Recognition of a MazG domain by a nanobody

The starting design was a 113-residue nanobody modelled against a largely helical surface of its target, a protein from a Candidatus Woesebacteria bacterium containing the putative catalytic core domain of the NTP pyrophosphohydrolase MazG.

Target sequence: MNNLQQIWEKQKSFQKNFFDPENISEEERIKLTKEYILSVHRELGEILNVIPWKLHRANTKEYNKEHVQEEIIDTFKFLLNICILQGLTPESFEELFYKKSEIVEKRYADEMGENSKQLKLPFIENE

Starting nanobody: DVQLVESGGGLVQPGGSLRLSCAASESISSIDVMAWYRQGPGEQRELVAVIFGGGVTLYADSVKGRFTISRDNAKNMVYLLMSNLRPEDTAVYYCNRNGKEPWGQGTQVTVSS

This is the structural model for those sequences.
């Protein structure tokens, strides 16, 4: 099992202490996804609270990078719960990540201009 | 830093009920995830109940149907109503914000005849 699969399985195992994410109603899935989204927003605020963003003052303390990293991981764990509830697997996550990366990179490429200026949905290969 | 003070523990007979309270020293964000944990003698601290900012609750299987978590954001309070208590519920109970430091001293619940 690769590293991404191990991370996914660890997070699924934690959720299973309270409910089975593969055996809940659509209504429950939506409610829990909304709660996890709110939790992500809260955790983003925690990251801001530990980053010294008021740099106009005299520097009196060095911020704690380890604490920042811990808050980032807390945020990511809630995002991972959303991924699991919405049916992403380690495999489909990787596939979608690289597909989205390619789409974004093509948009920034200045290869023609004229016929590429229209916004188009990427086609999805059937196989 | 928000301090959380647990209270309401005590000695109770099997089948009895207790209501634990958790008072915050400062405002708790209405979107904070709040939880109750417990630690039995010689055991690791375990999560038993969660309440999300939107009001959804989750319970460990061992307490499901017997414990009820609730919150009163206006009063900065979190509660745990425990009913049909069993000897295995004996533990120190802690209120906490999503597993983060700092932890309070907890409140002892002892279920014994």
């Amino acid at each position: 099992m690769n590293n991404l699969q191990q991370i996914w399985e660890k997070q699924k195992s934690f959720q299973k202490n309270f409910f089975d994410p593969e055996n809940i109603s659509e209504e429950e899935r939506i409610k829990l996804t909304k709660e996890y989204i709110l939790s992500v927003h809260r955790e983003l605020g925690e990251i801001l609270n530990v980053i010294p963003w008021k740099l106009h003052r005299a520097n009196t303390k060095e911020y704690n990078k380890e604490h920042v990293q811990e808050e980032i991981i807390d945020t990511f764990k809630f995002l991972l719960n959303i991924c699991i509830l919405q049916g992403l697997t380690p495999e489909s996550f990787e596939e979608l990540f690289y597909k989205k990366s390619e789409i974004v990179e093509k948009r920034y490429a200045d290869e023609m201009g004229e016929n590429s200026k229209q916004l188009k949905l990427p086609f999805i290969e059937n196989e | 830093d928000v301090q959380l003070v647990e209270s309401g523990g005590g000695l109770v007979q099997p089948g009895g009920s207790l209501r634990l309270s958790c008072a915050a020293s400062e405002s708790i964000s209405s979107i904070d995830v709040m939880a109750w944990y417990r630690q039995g003698p010689g055991e690791q601290r375990e999560l038993v109940a969660v309440i999300f900012g939107g009001g959804v609750t989750l319970y460990a299987d061992s307490v499901k149907g017997r414990f009820t978590i609730s919150r009163d954001n206006a009063k900065n309070m979190v509660y745990l109503l425990m009913s049909n208590l069993r000897p295995e519920d004996t533990a120190v109970y802690y209120c906490n914000r999503n597993g983060k430091e700092p932890w309070g001293q907890g409140t002892q619940v002892t279920v014994s005849s």

With each chain numbered sequentially, the binder's CDR1 leaned on target Arg42, and CDR2 lay along target Glu35 and Tyr36. Binder Leu47 and Leu58 covered a nonpolar patch formed by target Phe14, Phe18, Phe19 and Leu32. CDR3 reached target Phe78 and an acidic cluster of Glu43, Glu46, Glu71 and Asp74.

All structures and binding outcomes were computed, not measured. Each variant was made from and compared with the best design so far, called the reference.

1. Ile31Gly/Phe52Ile replaced a CDR1 residue resting on target Arg42 and a CDR2 ring lying against target Glu35 and Tyr36. The predicted result for binding was a large loss. No reliable pose emerged, perhaps because two packing surfaces shrank at once.

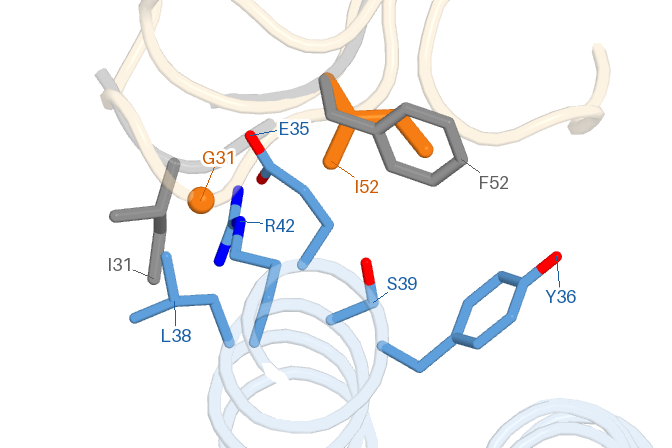
Ile31Gly/Phe52Ile laid onto the reference pose near target Glu35, Tyr36 and Arg42, with old side chains gray, new ones orange and target residues blue. Each close-up shows one of several predicted models, with close polar atoms joined by dashes; the discussion ignores those that don't recur across predictions.

2. Arg97Ser changed a CDR3 arginine that paired with target Glu46 while lying near the like charge of target Arg42. The model made it a loser for binding by a wide margin. The complex became uncertain, suggesting that the salt bridge was worth more than relief from repulsion.

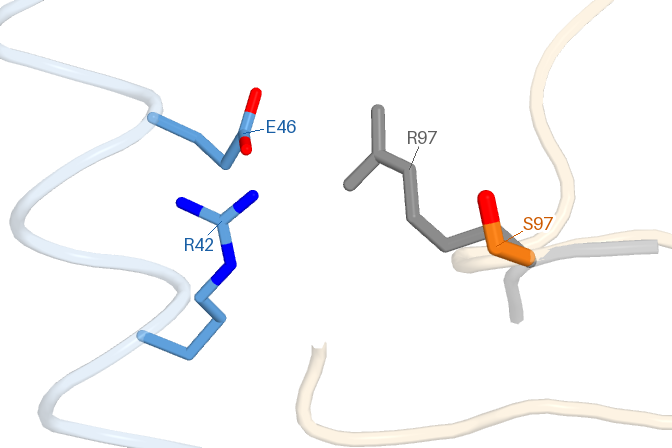
Arg97Ser laid onto the reference pose beside target Arg42 and Glu46.

3. The binder was changed by Leu58Trp in CDR2, where leucine nestled against target Phe18, Phe19 and Leu32. What followed for predicted binding was severe impairment. The nanobody could not be placed with confidence; the indole was probably too bulky for this nonpolar patch.

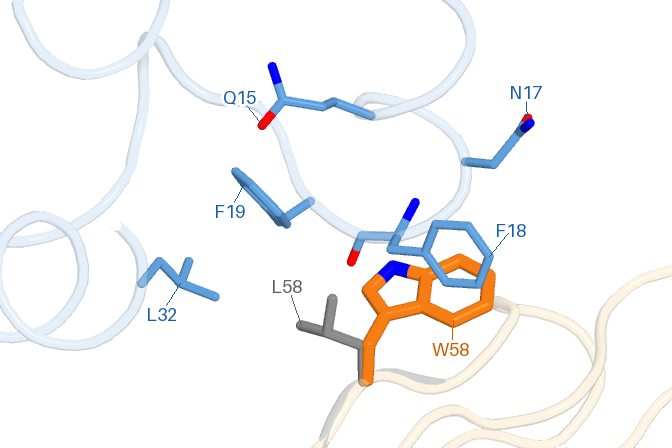
Leu58Trp laid onto the reference pose among target Phe18, Phe19 and Leu32.

4. Gly54Glu/Gly55Asp replaced two CDR2 glycines whose backbones hydrogen-bonded to target Glu35. With these changes, the binder was expected to bind far less avidly. No dependable pose remained. The new carboxylates may have repelled that glutamate, or the turn may have needed glycine's flexibility.

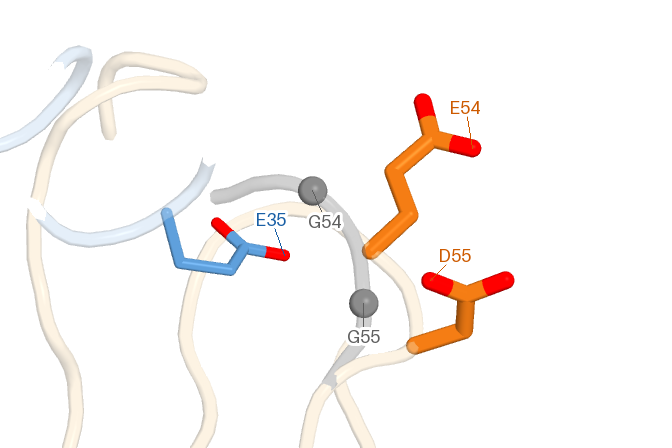
Gly54Glu/Gly55Asp laid onto the reference pose beside target Glu35.

5. Val56Asn/Leu58Gly altered a CDR2 valine that met target Glu35 through packing and a backbone hydrogen bond, and the leucine on target Phe18, Phe19 and Leu32. The computation flagged a large affinity loss. No convincing pose was found, plausibly because so much nonpolar surface had been removed.

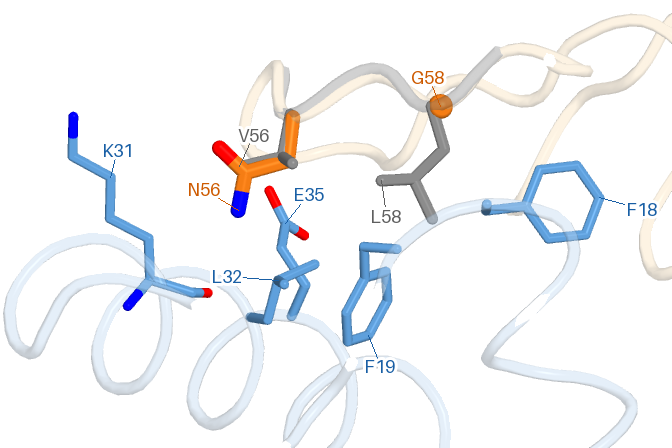
Val56Asn/Leu58Gly laid onto the reference pose near target Phe18, Phe19, Leu32 and Glu35.

6. Gly55Gln/Tyr59Leu changed a CDR2 glycine bonded through its backbone to target Glu35 and a tyrosine grazing target Asn17 and Phe18. The computed verdict on binding was a gain, and this variant became the reference. Both new residues made only glancing contact. Elsewhere, target Arg42 lost its salt bridge to binder Asp32 and gained hydrogen bonds to binder Asn98 and the Ile31 backbone, while binder Val56 lost its bond to target Glu35. The benefit may therefore have been indirect, and neither change could be credited alone.

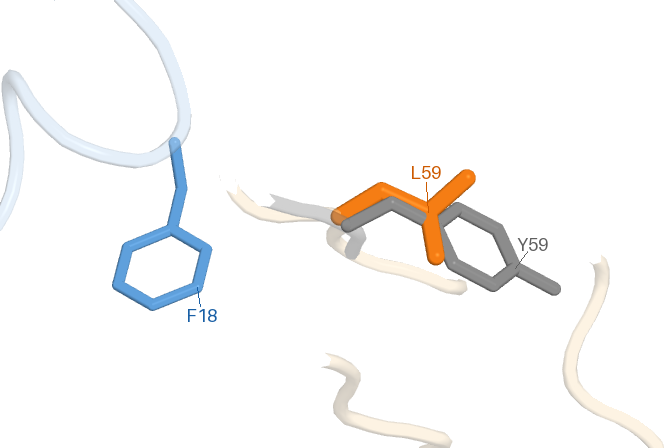
Tyr59Leu beside target Phe18.

7. Gly54Arg put a positive side chain on a residue whose backbone bonded to target Glu35. It was judged a heavy loser for predicted binding. No trustworthy pose resulted, despite the complementary charge. Together with variant 4, this suggested that the position needed glycine's small size or backbone freedom.

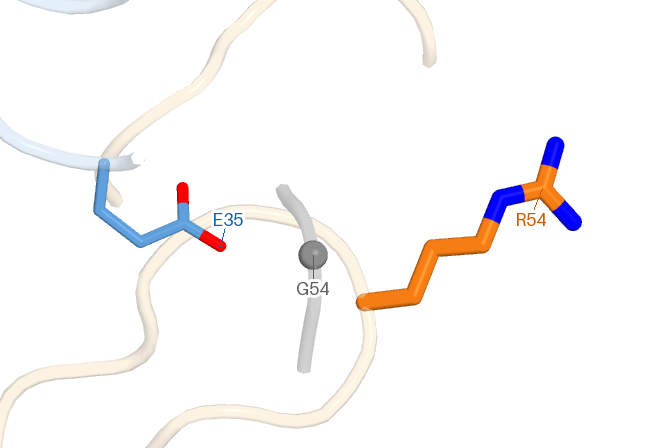
Gly54Arg laid onto the reference pose beside target Glu35.

8. Leu59Phe/Lys100Asn changed a leucine brushing target Asn17 and Phe18, and a CDR3 lysine that lay against target Glu46 and formed salt bridges with target Glu43, Glu71 and Asp74. Severe impairment of modelled binding followed. The pose was unresolved, most likely because the acidic cluster had lost a counter-charge, although the two changes were not separated.

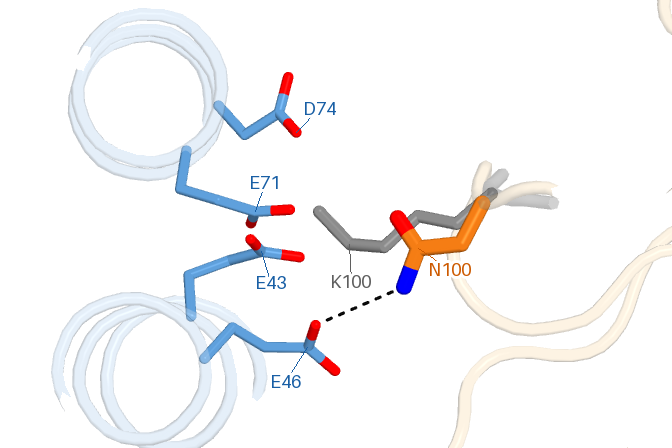
Lys100Asn among target Glu43, Glu46, Glu71 and Asp74.

9. Ile31Gly/Phe52Ile was repeated on the newer reference, where the isoleucine both touched and backbone-bonded to target Arg42, and the phenylalanine still met target Glu35 and Tyr36. The binder was predicted to hold the target much less avidly. Again no clear pose appeared; the changes from variant 6 apparently could not compensate for the reduced packing.

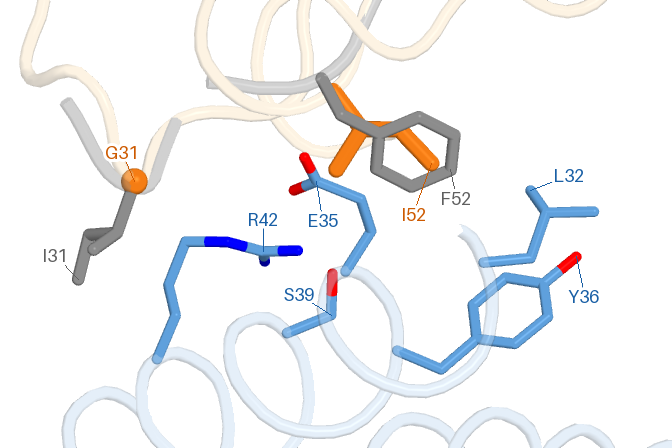
Ile31Gly/Phe52Ile laid onto the reference pose near target Leu32, Glu35, Tyr36 and Arg42.

10. Lys100Phe changed only the lysine bridging target Glu43, Glu71 and Asp74. The model signalled a steep fall in affinity and offered no secure placement. An aromatic ring could supply bulk but no salt bridges, which pointed to charge as the lysine's main contribution.

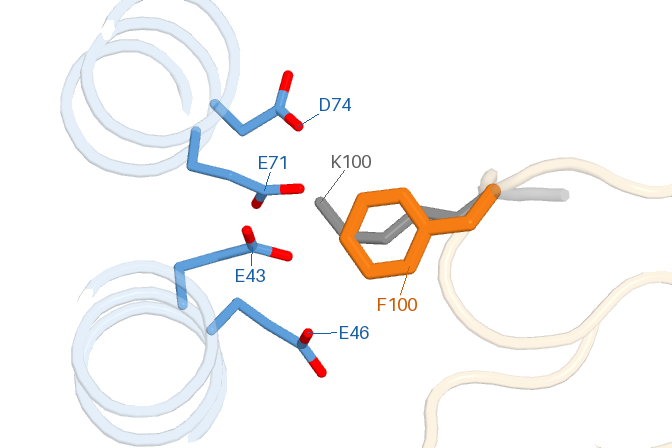
Lys100Phe laid onto the reference pose among target Glu43, Glu46, Glu71 and Asp74.

11. Gln55Asp replaced a glutamine in marginal contact with target Glu35. The prediction for binding was a loss. Aspartate made similarly faint contact, and binder Ala60 came away from target Phe18. Repulsion between the new carboxylate and the target glutamate was a plausible cause.

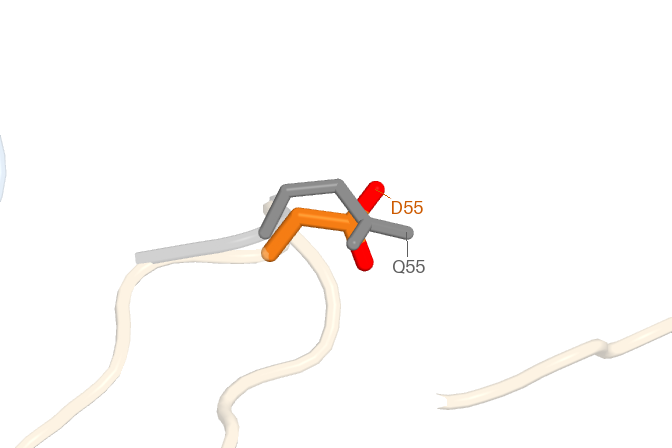
Gln55Asp, with no target residue near enough to be drawn.

12. Ile31Asn/Gly53Arg altered the isoleucine on target Arg42 and a CDR2 glycine skimming target Glu35. The pair came out a loser for computed binding. In a shifted pose, Asn31 bonded to target Glu43 and touched target Phe78, while Arg53 made a backbone bond to target Glu35 but pressed against target Arg42. Binder Leu58 and Ala60 left target Phe18. Those losses and the adjacent positive charges may have outweighed the new contacts.

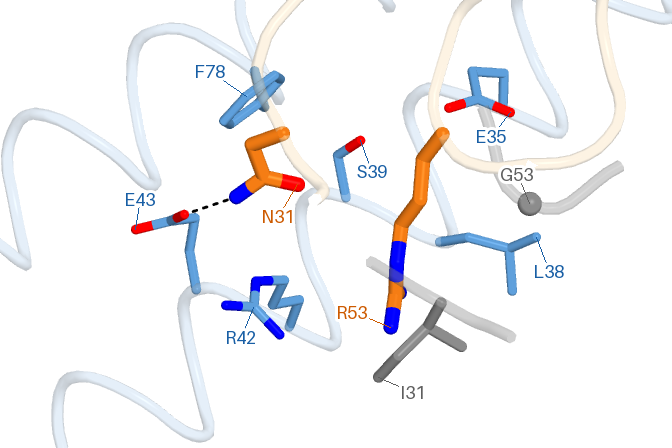
Ile31Asn/Gly53Arg near target Glu35, Arg42, Glu43 and Phe78.

13. Ile31Ser/Leu59Gln introduced polar residues in place of the isoleucine on target Arg42 and the leucine at the edge of target Asn17 and Phe18. The predicted consequence was greatly impaired binding. No pose was credible. Lost nonpolar surface may have mattered, but neither change was tested alone.

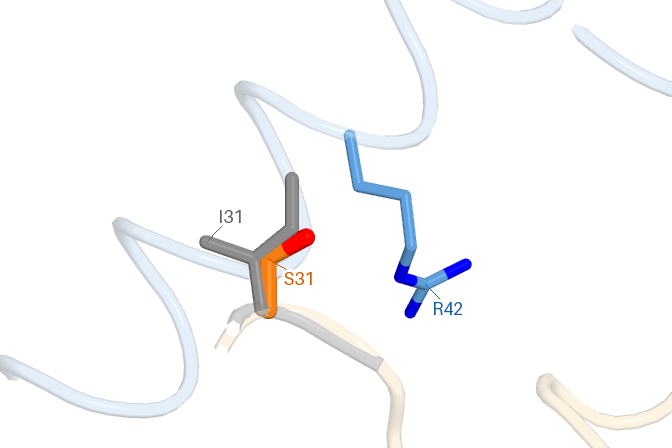
Ile31Ser beside target Arg42.

14. Ile31Trp/Lys100Asn enlarged the residue on target Arg42 and replaced the lysine in the target's acidic cluster. With this pair, much weaker binding was expected. The model settled on no firm arrangement. Loss of the lysine's charge could have sufficed, so the tryptophan's effect remained unknown.

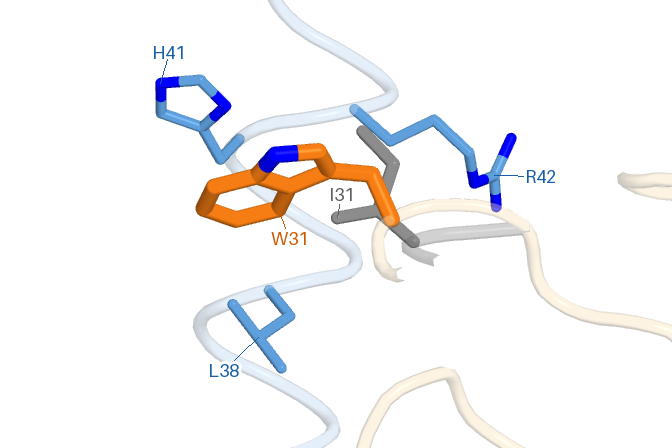
Ile31Trp near target Leu38, His41 and Arg42.

15. Ile31Leu/Asp32His changed adjacent CDR1 residues, the first packed and backbone-bonded against target Arg42, the second by now scarcely reaching it. The model flagged an affinity gain, and both changes joined the reference. Leu31 only grazed that arginine, but His32 fitted against target Glu35, Leu38 and Ser39, hydrogen-bonding to the serine and to the glutamate's side chain and backbone. The backbone of binder Ser30 replaced Asn98 as a partner of target Arg42, and binder Arg97 regained its bridge to target Glu46. Histidine's ability to pack and bond at once offered a likely explanation, though no variant isolated it.

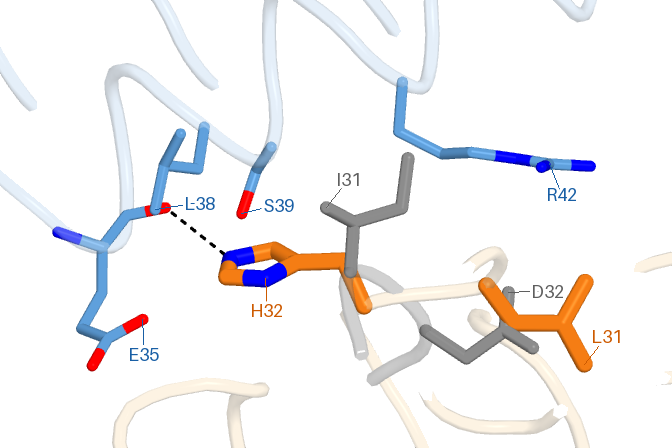
Ile31Leu/Asp32His near target Glu35, Leu38, Ser39 and Arg42.

16. Ser30Arg/Arg97Tyr replaced the serine newly bonded to target Arg42 and the arginine paired with target Glu46. The computed call on binding was a large loss. The nanobody shifted: Arg30 found no stable partner, Tyr97 merely brushed target Phe18, and binder His32 gave up its bonds to target Glu35 and lay against target Phe78. As in variant 2, the missing salt bridge may have helped hold the pose.

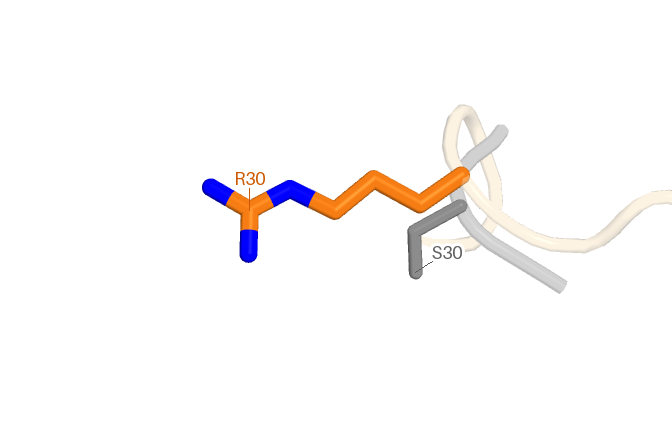
Ser30Arg, with the old binder laid onto the new pose and no target residue near enough to be drawn.

17. Val56Asn/Lys100Tyr changed the valine resting on target Leu32 and Glu35 and the lysine in the target's acidic cluster. It was a loser by a long way in predicted binding, and the pose was indeterminate. A tyrosine hydroxyl presumably could not replace a positive charge, and asparagine may also have suited the valine's site poorly.

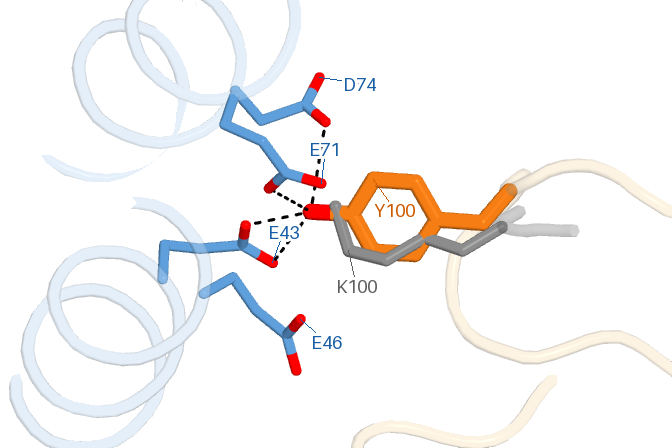
Lys100Tyr among target Glu43, Glu46, Glu71 and Asp74.

18. The binder was changed by Leu58Phe/Lys100His, at the leucine on target Phe18, Phe19 and Leu32 and at the same salt-bridging lysine. Modelled binding was badly impaired, with no reliable geometry. Histidine, shorter and mostly neutral, was probably a poor substitute for lysine, and phenylalanine may have crowded the nonpolar patch.

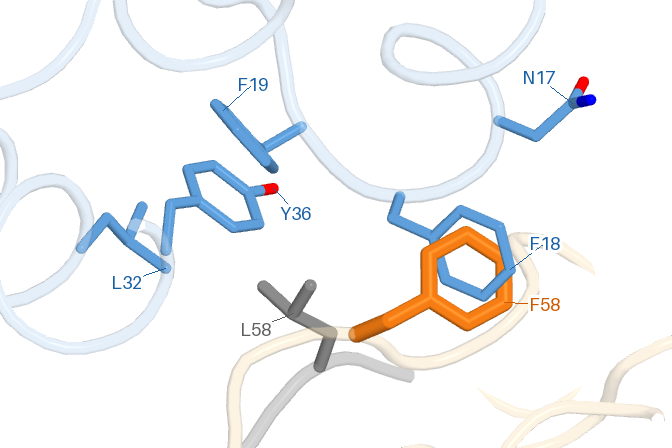
Leu58Phe laid onto the reference pose near target Phe18, Phe19, Leu32 and Tyr36.

19. Val33Met lengthened a CDR1 side chain that only just reached target Ser39 and Phe78. With this change, the binder was predicted to bind more avidly, and it was kept. Met33 packed against target Phe78, suggesting that its flexible chain filled a gap left by valine. Target Arg42 gained a salt bridge to binder Glu26 and a further hydrogen bond to binder Ser30, while binder His32 lost its bond to target Ser39.

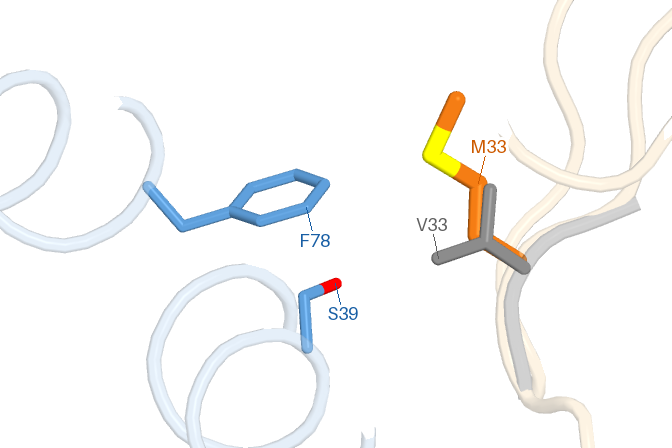
Val33Met beside target Ser39 and Phe78.

The best design was variant 19, carrying Ile31Leu/Asp32His/Val33Met/Gly55Gln/Tyr59Leu. Its predicted binding was far better than that of the start, and its interface was modelled with confidence.

Final nanobody: DVQLVESGGGLVQPGGSLRLSCAASESISSLHMMAWYRQGPGEQRELVAVIFGGQVTLLADSVKGRFTISRDNAKNMVYLLMSNLRPEDTAVYYCNRNGKEPWGQGTQVTVSS

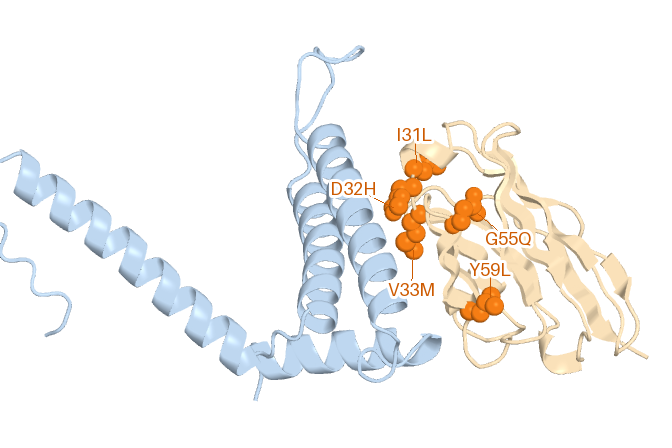
The final complex, with the target pale blue, the binder pale orange and side chains differing from the start as orange spheres.

The predictions favored a binder that met the target's acidic cluster with positive charge: Lys100 for target Glu43, Glu71 and Asp74, and Arg97 for target Glu46. They favored a medium-sized aliphatic residue, Leu58, on target Phe18, Phe19 and Leu32, and glycine at binder position 54 beside target Glu35. In CDR1 they favored a long nonpolar residue, Met33, reaching target Phe78. On the evidence of paired changes only, they also favored a hydrogen-bonding ring at binder position 32, an aliphatic residue at 31, and retention of Phe52 and Val56 around target Glu35. They weighed against removing either CDR3 positive charge, placing an acid at binder position 55, giving position 54 a charged side chain, or forcing a large ring into position 58.